The target is a predicted ester cyclase from Mucilaginibacter, or possibly one domain of it, and the starting design is a 65-residue minibinder. All structures and binding effects described here come from computation, not measurement.

Target sequence: MTAQEELNKATVLRFNREVLENGSIDAINELIAPDFINYTAPPGTPNGPQGIIDFTINMMHKALTGISVKIHDQVIENDKVVTRKTIYGTHIGNFMGVAPSNEQVAINIIDIITVKNGQYTEHWSIRDAQDMINKSTKANNR

Starting design: MTEKEAYKQALEKYFEIKSRLQGVEPTTMKEAFKKLKMGKEQFEYLKELLEEYADVEFDESDEYQ

In silico complex, binder last:
């Protein structure tokens, strides 16, 4: 792995800790390039840096408490970092349109990040929130 | 673009990168999946995603080895 690839990996690890787990707006401003594009952003939502703020700060950190990220594996090739991870949290508020279950939930993610000069420039992801949906449905049936 | 189409695009990018790193040149995502080295947990998860978002079909000959 090249020195640049080590830096790219470190940038992604910082994002997962400082932004996803800790909700740091300062880290978003440092780690996300102004020209960042999320190619898998939901239709009708911002695909730039504001989309990161909206998802992480304005939705996820308000709807989940006790957030932790488990990284299962990573693949690094040149400017691309691929991460397979799970975000855990206690589901206390509305999240991605799903009513709170008050149980621990798991969101499985594969994402692909382009890193340039220590900043995110491109993003693709798959988010599987089926566990959260199932727990919310079960809670409502009681 | 729909959520399913977006996720299929992400899967295509994922297998493109993994295939290049492992030195395989598959023509489909199913071929890539069958040729790539991976752990059992990763295998079962990716199989599920391919079935759900890329309409890939598997049979018993495609089980984890």
């Amino acid at each position: 792995m090249t020195a640049q690839e080590e830096l790219n990996k470190a940038t992604v690890l910082r994002f997962n800790r400082e932004v996803l787990e800790n909700g740091s707006i300062d880290a978003i401003n440092e780690l996300i390039a102004p020209d960042f594009i999320n190619y898998t952003a939901p239709p009708g939502t911002p695909n730039g840096p504001q989309g990161i703020i909206d998802f992480t700060i304005n939705m996820m950190h308000k709807a989940l408490t006790g957030i932790s990220v488990k990284i299962h594996d990573q693949v690094i090739e040149n400017d691309k970092v691929v991460t397979r991870k799970t975000i855990y949290g206690t589901h206390i508020g509305n999240f991605m349109g799903v009513a709170p279950s008050n149980e621990q939930v798991a969101i499985n993610i594969i994402d692909i990040i382009t890193v340039k000069n220590g900043q995110y420039t491109e993003h693709w992801s798959i988010r599987d929130a089926q566990d959260m949906i199932n727990k919310s449905t079960k809670a409502n049936n009681r | 673009m729909t959520e399913k189409e977006a996720y299929k695009q992400a899967l295509e990018k994922y297998f493109e990168i993994k295939s290049r790193l492992q030195g395989v040149e598959p023509t489909t995502m199913k071929e890539a999946f069958k040729k790539l080295k991976m752990g059992k947990e990763q295998f079962e998860y990716l199989k599920e995603l391919l079935e759900e978002y890329a309409d890939v079909e598997f049979d018993e000959s495609d089980e984890y080895q």

The binder lays helices 1 and 3 across a target surface made mostly of strands. Early in helix 1, A6 meets target loop residue T40, while Y7, Q9, A10 and L11 cover the target strand from W124 to I126. Further along, binder K13, Y14, I17 and L21 rest on a largely nonpolar stretch that includes target I112, I110, V82 and V75, and binder R20 forms a salt bridge with target E77. On helix 3, E41 and Q42 face target R84, Y45 lies against target N108 and I110, and L49 touches target I126.

Each design is made from, and compared with, the current lead, which is initially the starting design. Edits always refer to binder residues.

## Design 1: Y7L and A10L

In predicted binding, the Y7L/A10L variant is severely impaired. In the current lead, binder Y7 rests on target S125 and I126 and hydrogen-bonds to the backbone of target R127, while binder A10 sits against target I126. Leucine cannot make that hydrogen bond and may be too bulky at position 10. The variant has no reliable modelled placement, so neither explanation can be checked.

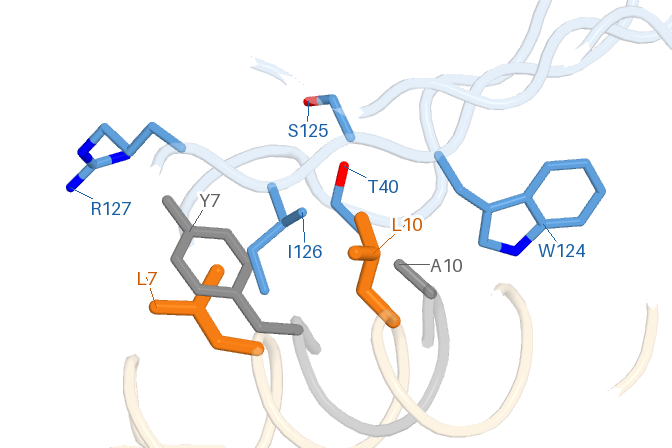
Y7L and A10L near target S125, I126 and R127, with old side chains in gray, new ones in orange and target residues in blue. Only one of the repeated predictions is pictured each time, with dashes for its possible hydrogen bonds; some don't hold up in repeat predictions, and the text doesn't count them.

## Design 2: Q9E and Y14F

The main predicted effect of Q9E with Y14F is a much weaker interaction with the target. Before the edits, binder Q9 lies against target W124, and binder Y14 against target V82 and I110. Glutamate brings a charge next to an aromatic ring, and phenylalanine keeps the tyrosine ring but drops its hydroxyl. Either could be costly, and the modelled complex is too uncertain to distinguish them.

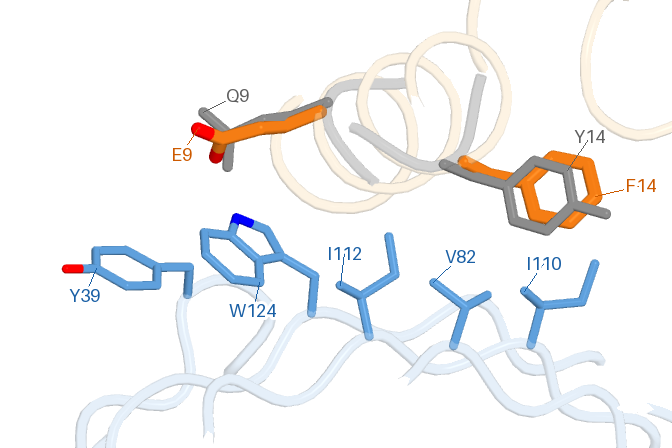
Q9E and Y14F with target Y39, V82, I110, I112 and W124.

## Design 3: Y7W and Q42Y

The computed outcome of Y7W with Q42Y is a greatly destabilized complex. Both edits enlarge a side chain that already touches the target, Y7 at target S125 and I126 and Q42 at target R84. Crowding at either site is plausible, although no dependable bound structure emerges to show it.

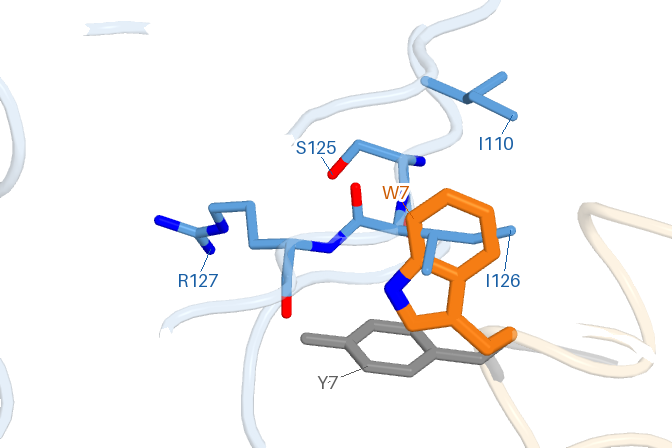
Y7W, superimposed on the earlier design's pose, with target I110, S125, I126 and R127.

## Design 4: Y7T and L46H

Once Y7T and L46H are introduced, the design is predicted to bind more weakly. Binder T7 only grazes target I126, giving up the contact with target S125 and the hydrogen bond to target R127. Binder Q9 also leaves target W124. Binder H46 sits more fully against target I110 than leucine does, but the pair is still a net loss, possibly because threonine is too short to reach the target backbone.

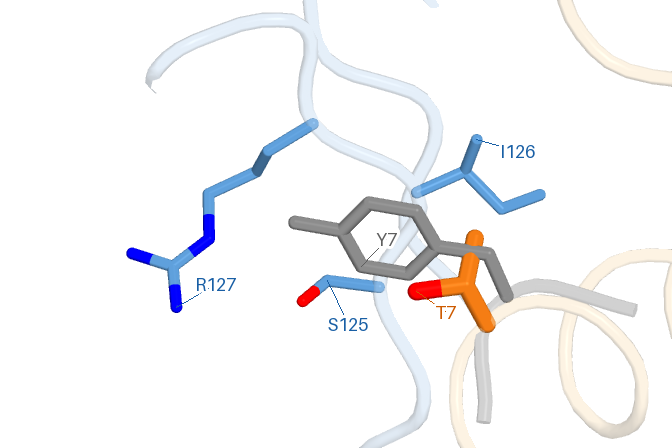
Y7T beside target S125, I126 and R127.

## Design 5: Y14F and R20Y

Modelled binding of the Y14F/R20Y variant is strongly impaired. Tyrosine cannot reproduce the salt bridge from binder R20 to target E77, and Y14F again removes the hydroxyl from the ring that covers target V82 and I110. The variant cannot be placed with confidence. Y14F now appears in two large losses, which casts suspicion on it without isolating its effect.

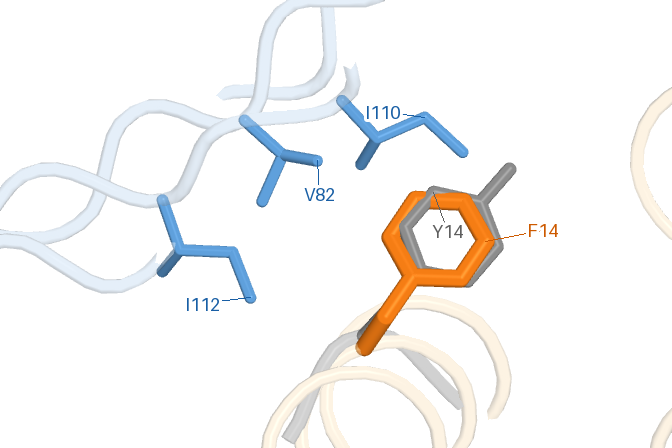
Y14F, laid onto the earlier design's pose, with target V82, I110 and I112.

## Design 6: Y7T and R20A

The key prediction for Y7T with R20A is that the pair weakens the interaction. As in design 4, binder T7 keeps only a marginal contact with target I126, and binder Q9 loses target W124. Binder A20 scarcely reaches target E77 and forms no salt bridge. The repeated pattern suggests a cost from threonine, though R20A may contribute.

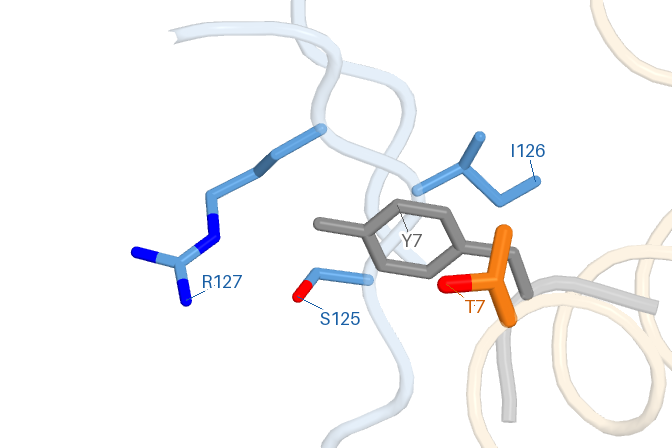
Y7T shown against target S125, I126 and R127.

## Design 7: I17N

The predicted result of I17N is a far less stable complex. Binder I17 fits against target V82, E77 and K80, where it can meet both a valine and the aliphatic stems of charged side chains. Asparagine is similar in size but polar. No trustworthy pose is obtained, yet this single edit suggests that the site needs a nonpolar side chain.

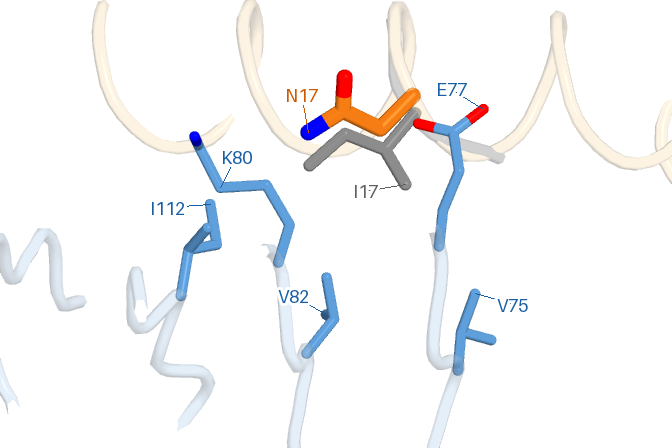
I17N, overlaid on the earlier design's pose, among target V75, E77, K80, V82 and I112.

## Design 8: L21K

With L21K in place, the design is expected to bind more tightly. Binder L21 touches target V75 and E77, whereas K21 keeps the V75 contact and adds a hydrogen bond to the backbone of target I76. Lysine probably suits this site because its carbon chain can lie along the valine while its amine reaches a backbone carbonyl. L21K is carried forward, and this design becomes the current lead.

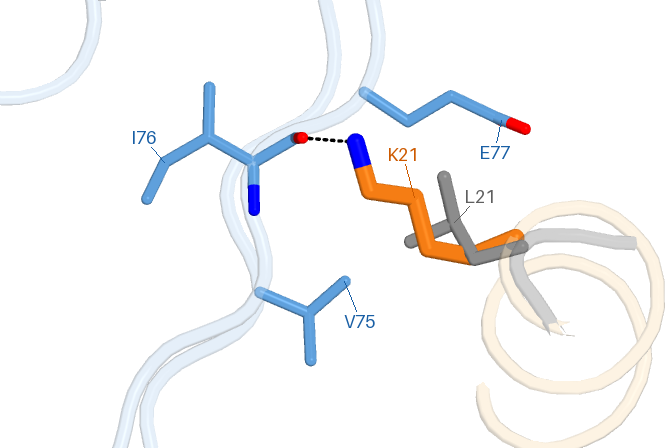
L21K with target V75, I76 and E77.

## Design 9: E41L and Q42M

In computed binding, the E41L/Q42M variant is heavily impaired. In the current lead, binder E41 forms a salt bridge with target R84, and binder Q42 only brushes target D73 and R84. The edits offer nonpolar side chains to this charged patch and take away the arginine's partner. That is a reasonable cause of the loss, but the variant's own contacts are unresolved.

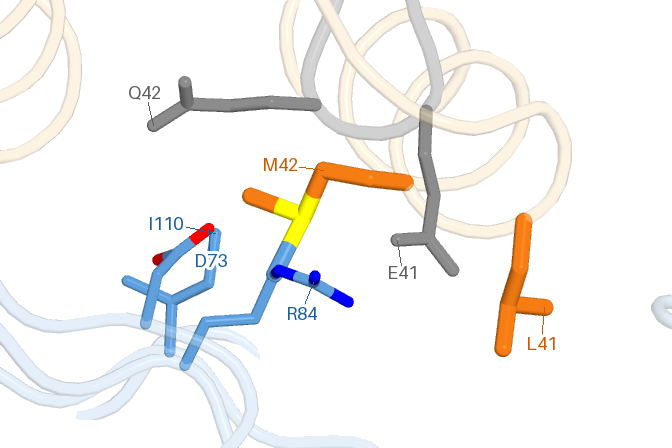
E41L and Q42M with target D73, R84 and I110.

## Design 10: L11K

The central prediction for L11K is that it greatly weakens the interaction. Binder L11 helps enclose target I126, together with binder Y7, A10 and L49. The variant has no reliable pose, but the likely cost is a charge in this hydrophobic cluster. The same substitution that helps at position 21 may find no partner for its amine here.

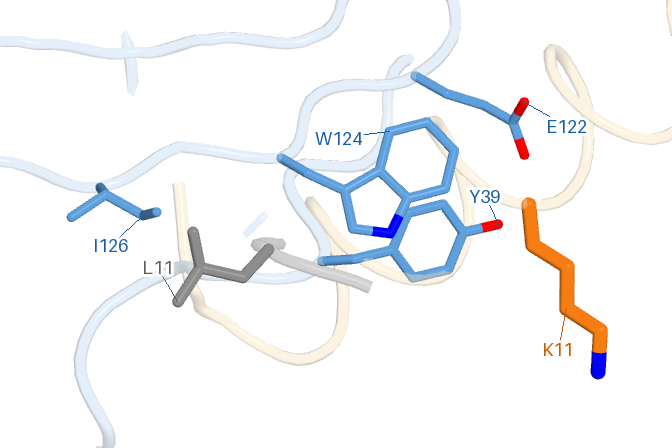
L11K, placed on the earlier design's pose, with target Y39, E122, W124 and I126.

## Design 11: A6Y and Y45N

The modelled outcome of A6Y with Y45N is a sharply destabilized complex. A6Y puts a large ring where a methyl group meets target T40, and Y45N removes the ring that covers target N108 and I110. A clash at the loop, lost cover over the strand, or both could be responsible. The uncertain bound structure leaves the question open.

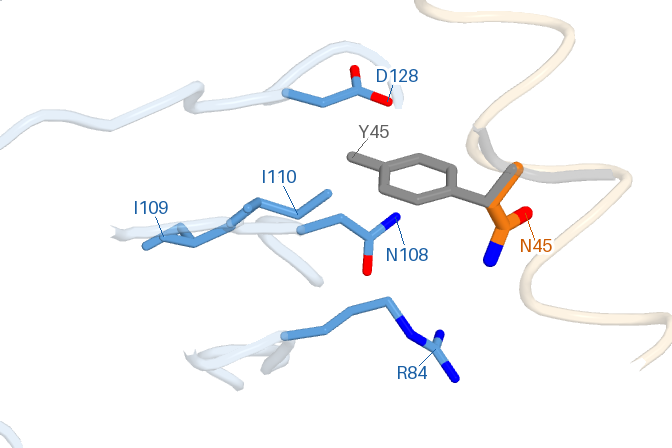
Y45N, superimposed on the earlier design's pose, with target R84, N108, I110 and D128.

## Design 12: Y14F and I17K

Once Y14F and I17K are introduced, predicted binding becomes much weaker. Binder Y14 and I17 both touch target V82, so the edits disturb the same patch, and no credible placement results. A poor fit for charged lysine would agree with the result for I17N, but its share cannot be separated from that of Y14F.

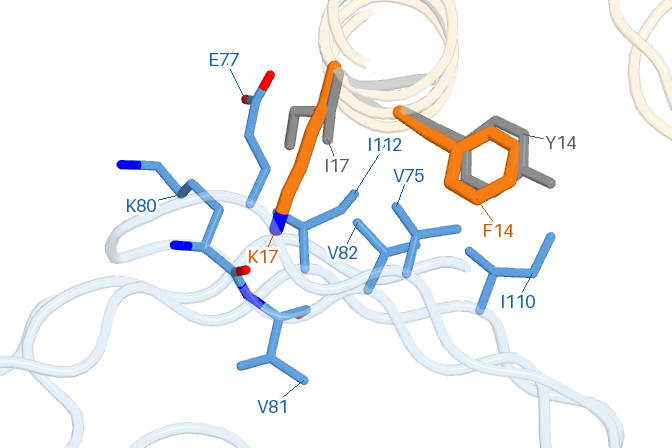
Y14F and I17K, laid onto the earlier design's pose, with target E77, K80, V82 and I110.

## Design 13: Q9L and A10Y

Binding of the Q9L/A10Y variant is predicted to be badly impaired. In the current lead, binder Q9 touches target W124, and binder A10 is tucked against target W124, S125 and I126. The variant's pose is undetermined. As with A10L, a larger side chain at position 10 may hold the helix off the strand, although both enlargements come with a second edit.

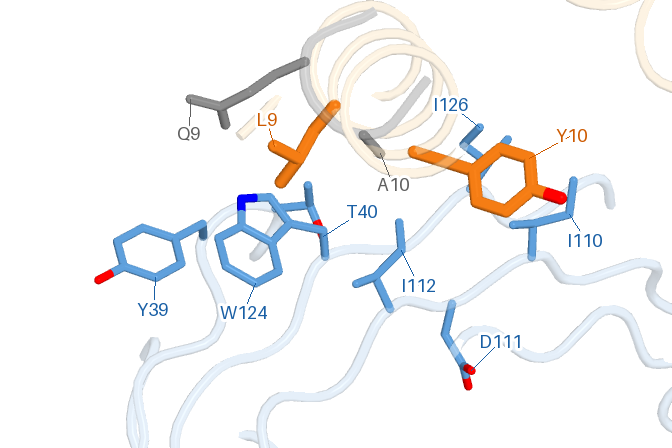
Q9L and A10Y, overlaid on the earlier design's pose, with target Y39, I112, W124 and I126.

## Design 14: A6I and Q9M

The main computed effect of A6I with Q9M is a stronger interaction. Binder I6 keeps target T40 and also reaches target P43, while binder M9 lies against target Y39 instead of W124. Elsewhere, binder I17 trades target E77 for I112, binder K21 gains contact with target E77, and binder Q42 hydrogen-bonds to target D73. Broader nonpolar contact with the target loop plausibly contributes, but neither edit can be credited alone. Both are carried forward into the current lead.

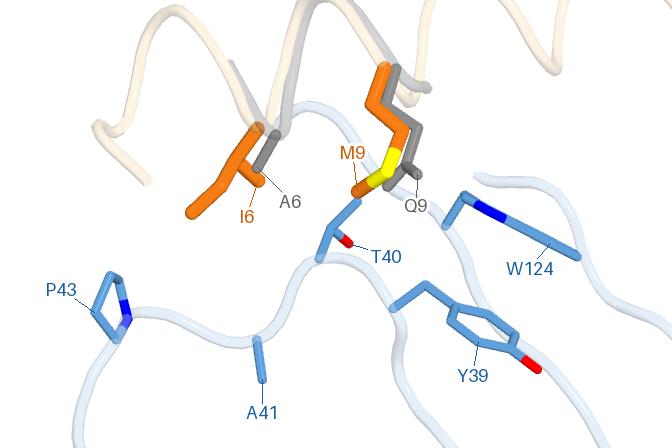
A6I and Q9M with target Y39, T40, A41, P43 and W124.

## Design 15: Q42E and L46V

The predicted outcome of Q42E with L46V is a more stable complex. Binder E42 gives up the glutamine's hydrogen bond to target D73 and settles against target R84, with its negative charge still near the aspartate. Binder V46, like leucine, only skims target I110, and binder I17 loses target I112. Attraction to the arginine may outweigh the repulsion, but the contacts do not clearly explain the gain. Both edits join the current lead.

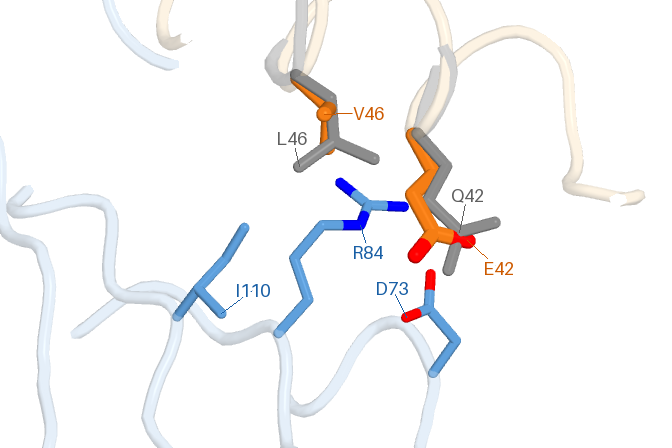
Q42E and L46V with target D73, R84 and I110.

## Design 16: R20K

With R20K introduced, the design is expected to bind about as tightly as before. Binder K20 still lies against target E77, but the salt bridge is absent. That bridge therefore seems dispensable, at least when a long, positively charged side chain remains. The current lead keeps R20.

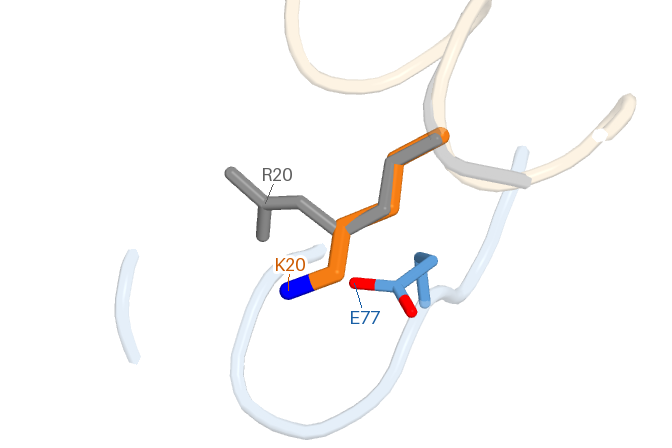
R20K beside target E77.

## Design 17: Y7N

In predicted binding, the Y7N variant is essentially unchanged. Binder N7 loses target S125 but retains both the contact with target I126 and the hydrogen bond to the backbone of target R127. Like charges also draw close, binder R20 to target K80 and binder E52 to target D128. The contrast with threonine suggests that the hydrogen bond matters more than the ring, although the threonine designs differ at other positions too. The current lead keeps Y7.

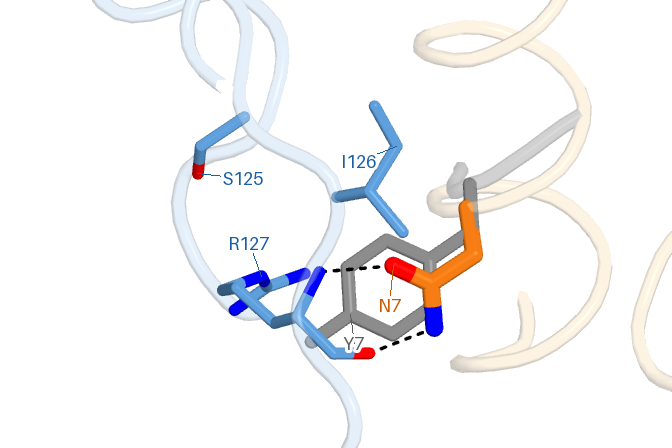
Y7N with target S125, I126 and R127.

## The best design and the target's preferences

Design 15 ranks highest. It carries A6I, Q9M, L21K, Q42E and L46V, its interface is modelled with confidence, and its predicted binding is far better than that of the starting design.

Final sequence: MTEKEIYKMALEKYFEIKSRKQGVEPTTMKEAFKKLKMGKEEFEYVKELLEEYADVEFDESDEYQ

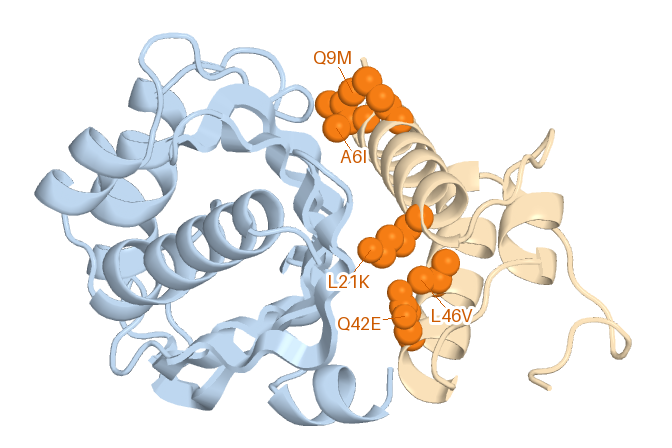
The whole final complex, with the target in pale blue, the binder in pale orange and side chains that differ from the start as orange spheres.

The predictions favor a binder that covers the target's strands with a mainly nonpolar face. The clearest evidence is for binder L11 on target I126 and binder I17 on target K80 and V82, where a single charged or polar replacement is very costly. Paired edits give less direct support for a small residue at binder position 10, tyrosines at 14 and 45 over target I110, and isoleucine at 6 with methionine at 9 against the target loop from Y39 to P43.

Around this core, the predictions favor side chains that hydrogen-bond to the target backbone: tyrosine or asparagine at binder position 7 for target R127, and lysine at 21 for target I76. They also favor glutamates at binder positions 41 and 42 facing target R84, though neither is tested alone, and accept arginine or lysine at 20 beside target E77. The changes to avoid, on this computed evidence, are charge or polarity at binder positions 11 and 17 and, more tentatively, bulk at 10, threonine at 7, loss of the hydroxyl at 14 and a nonpolar pair at 41 and 42.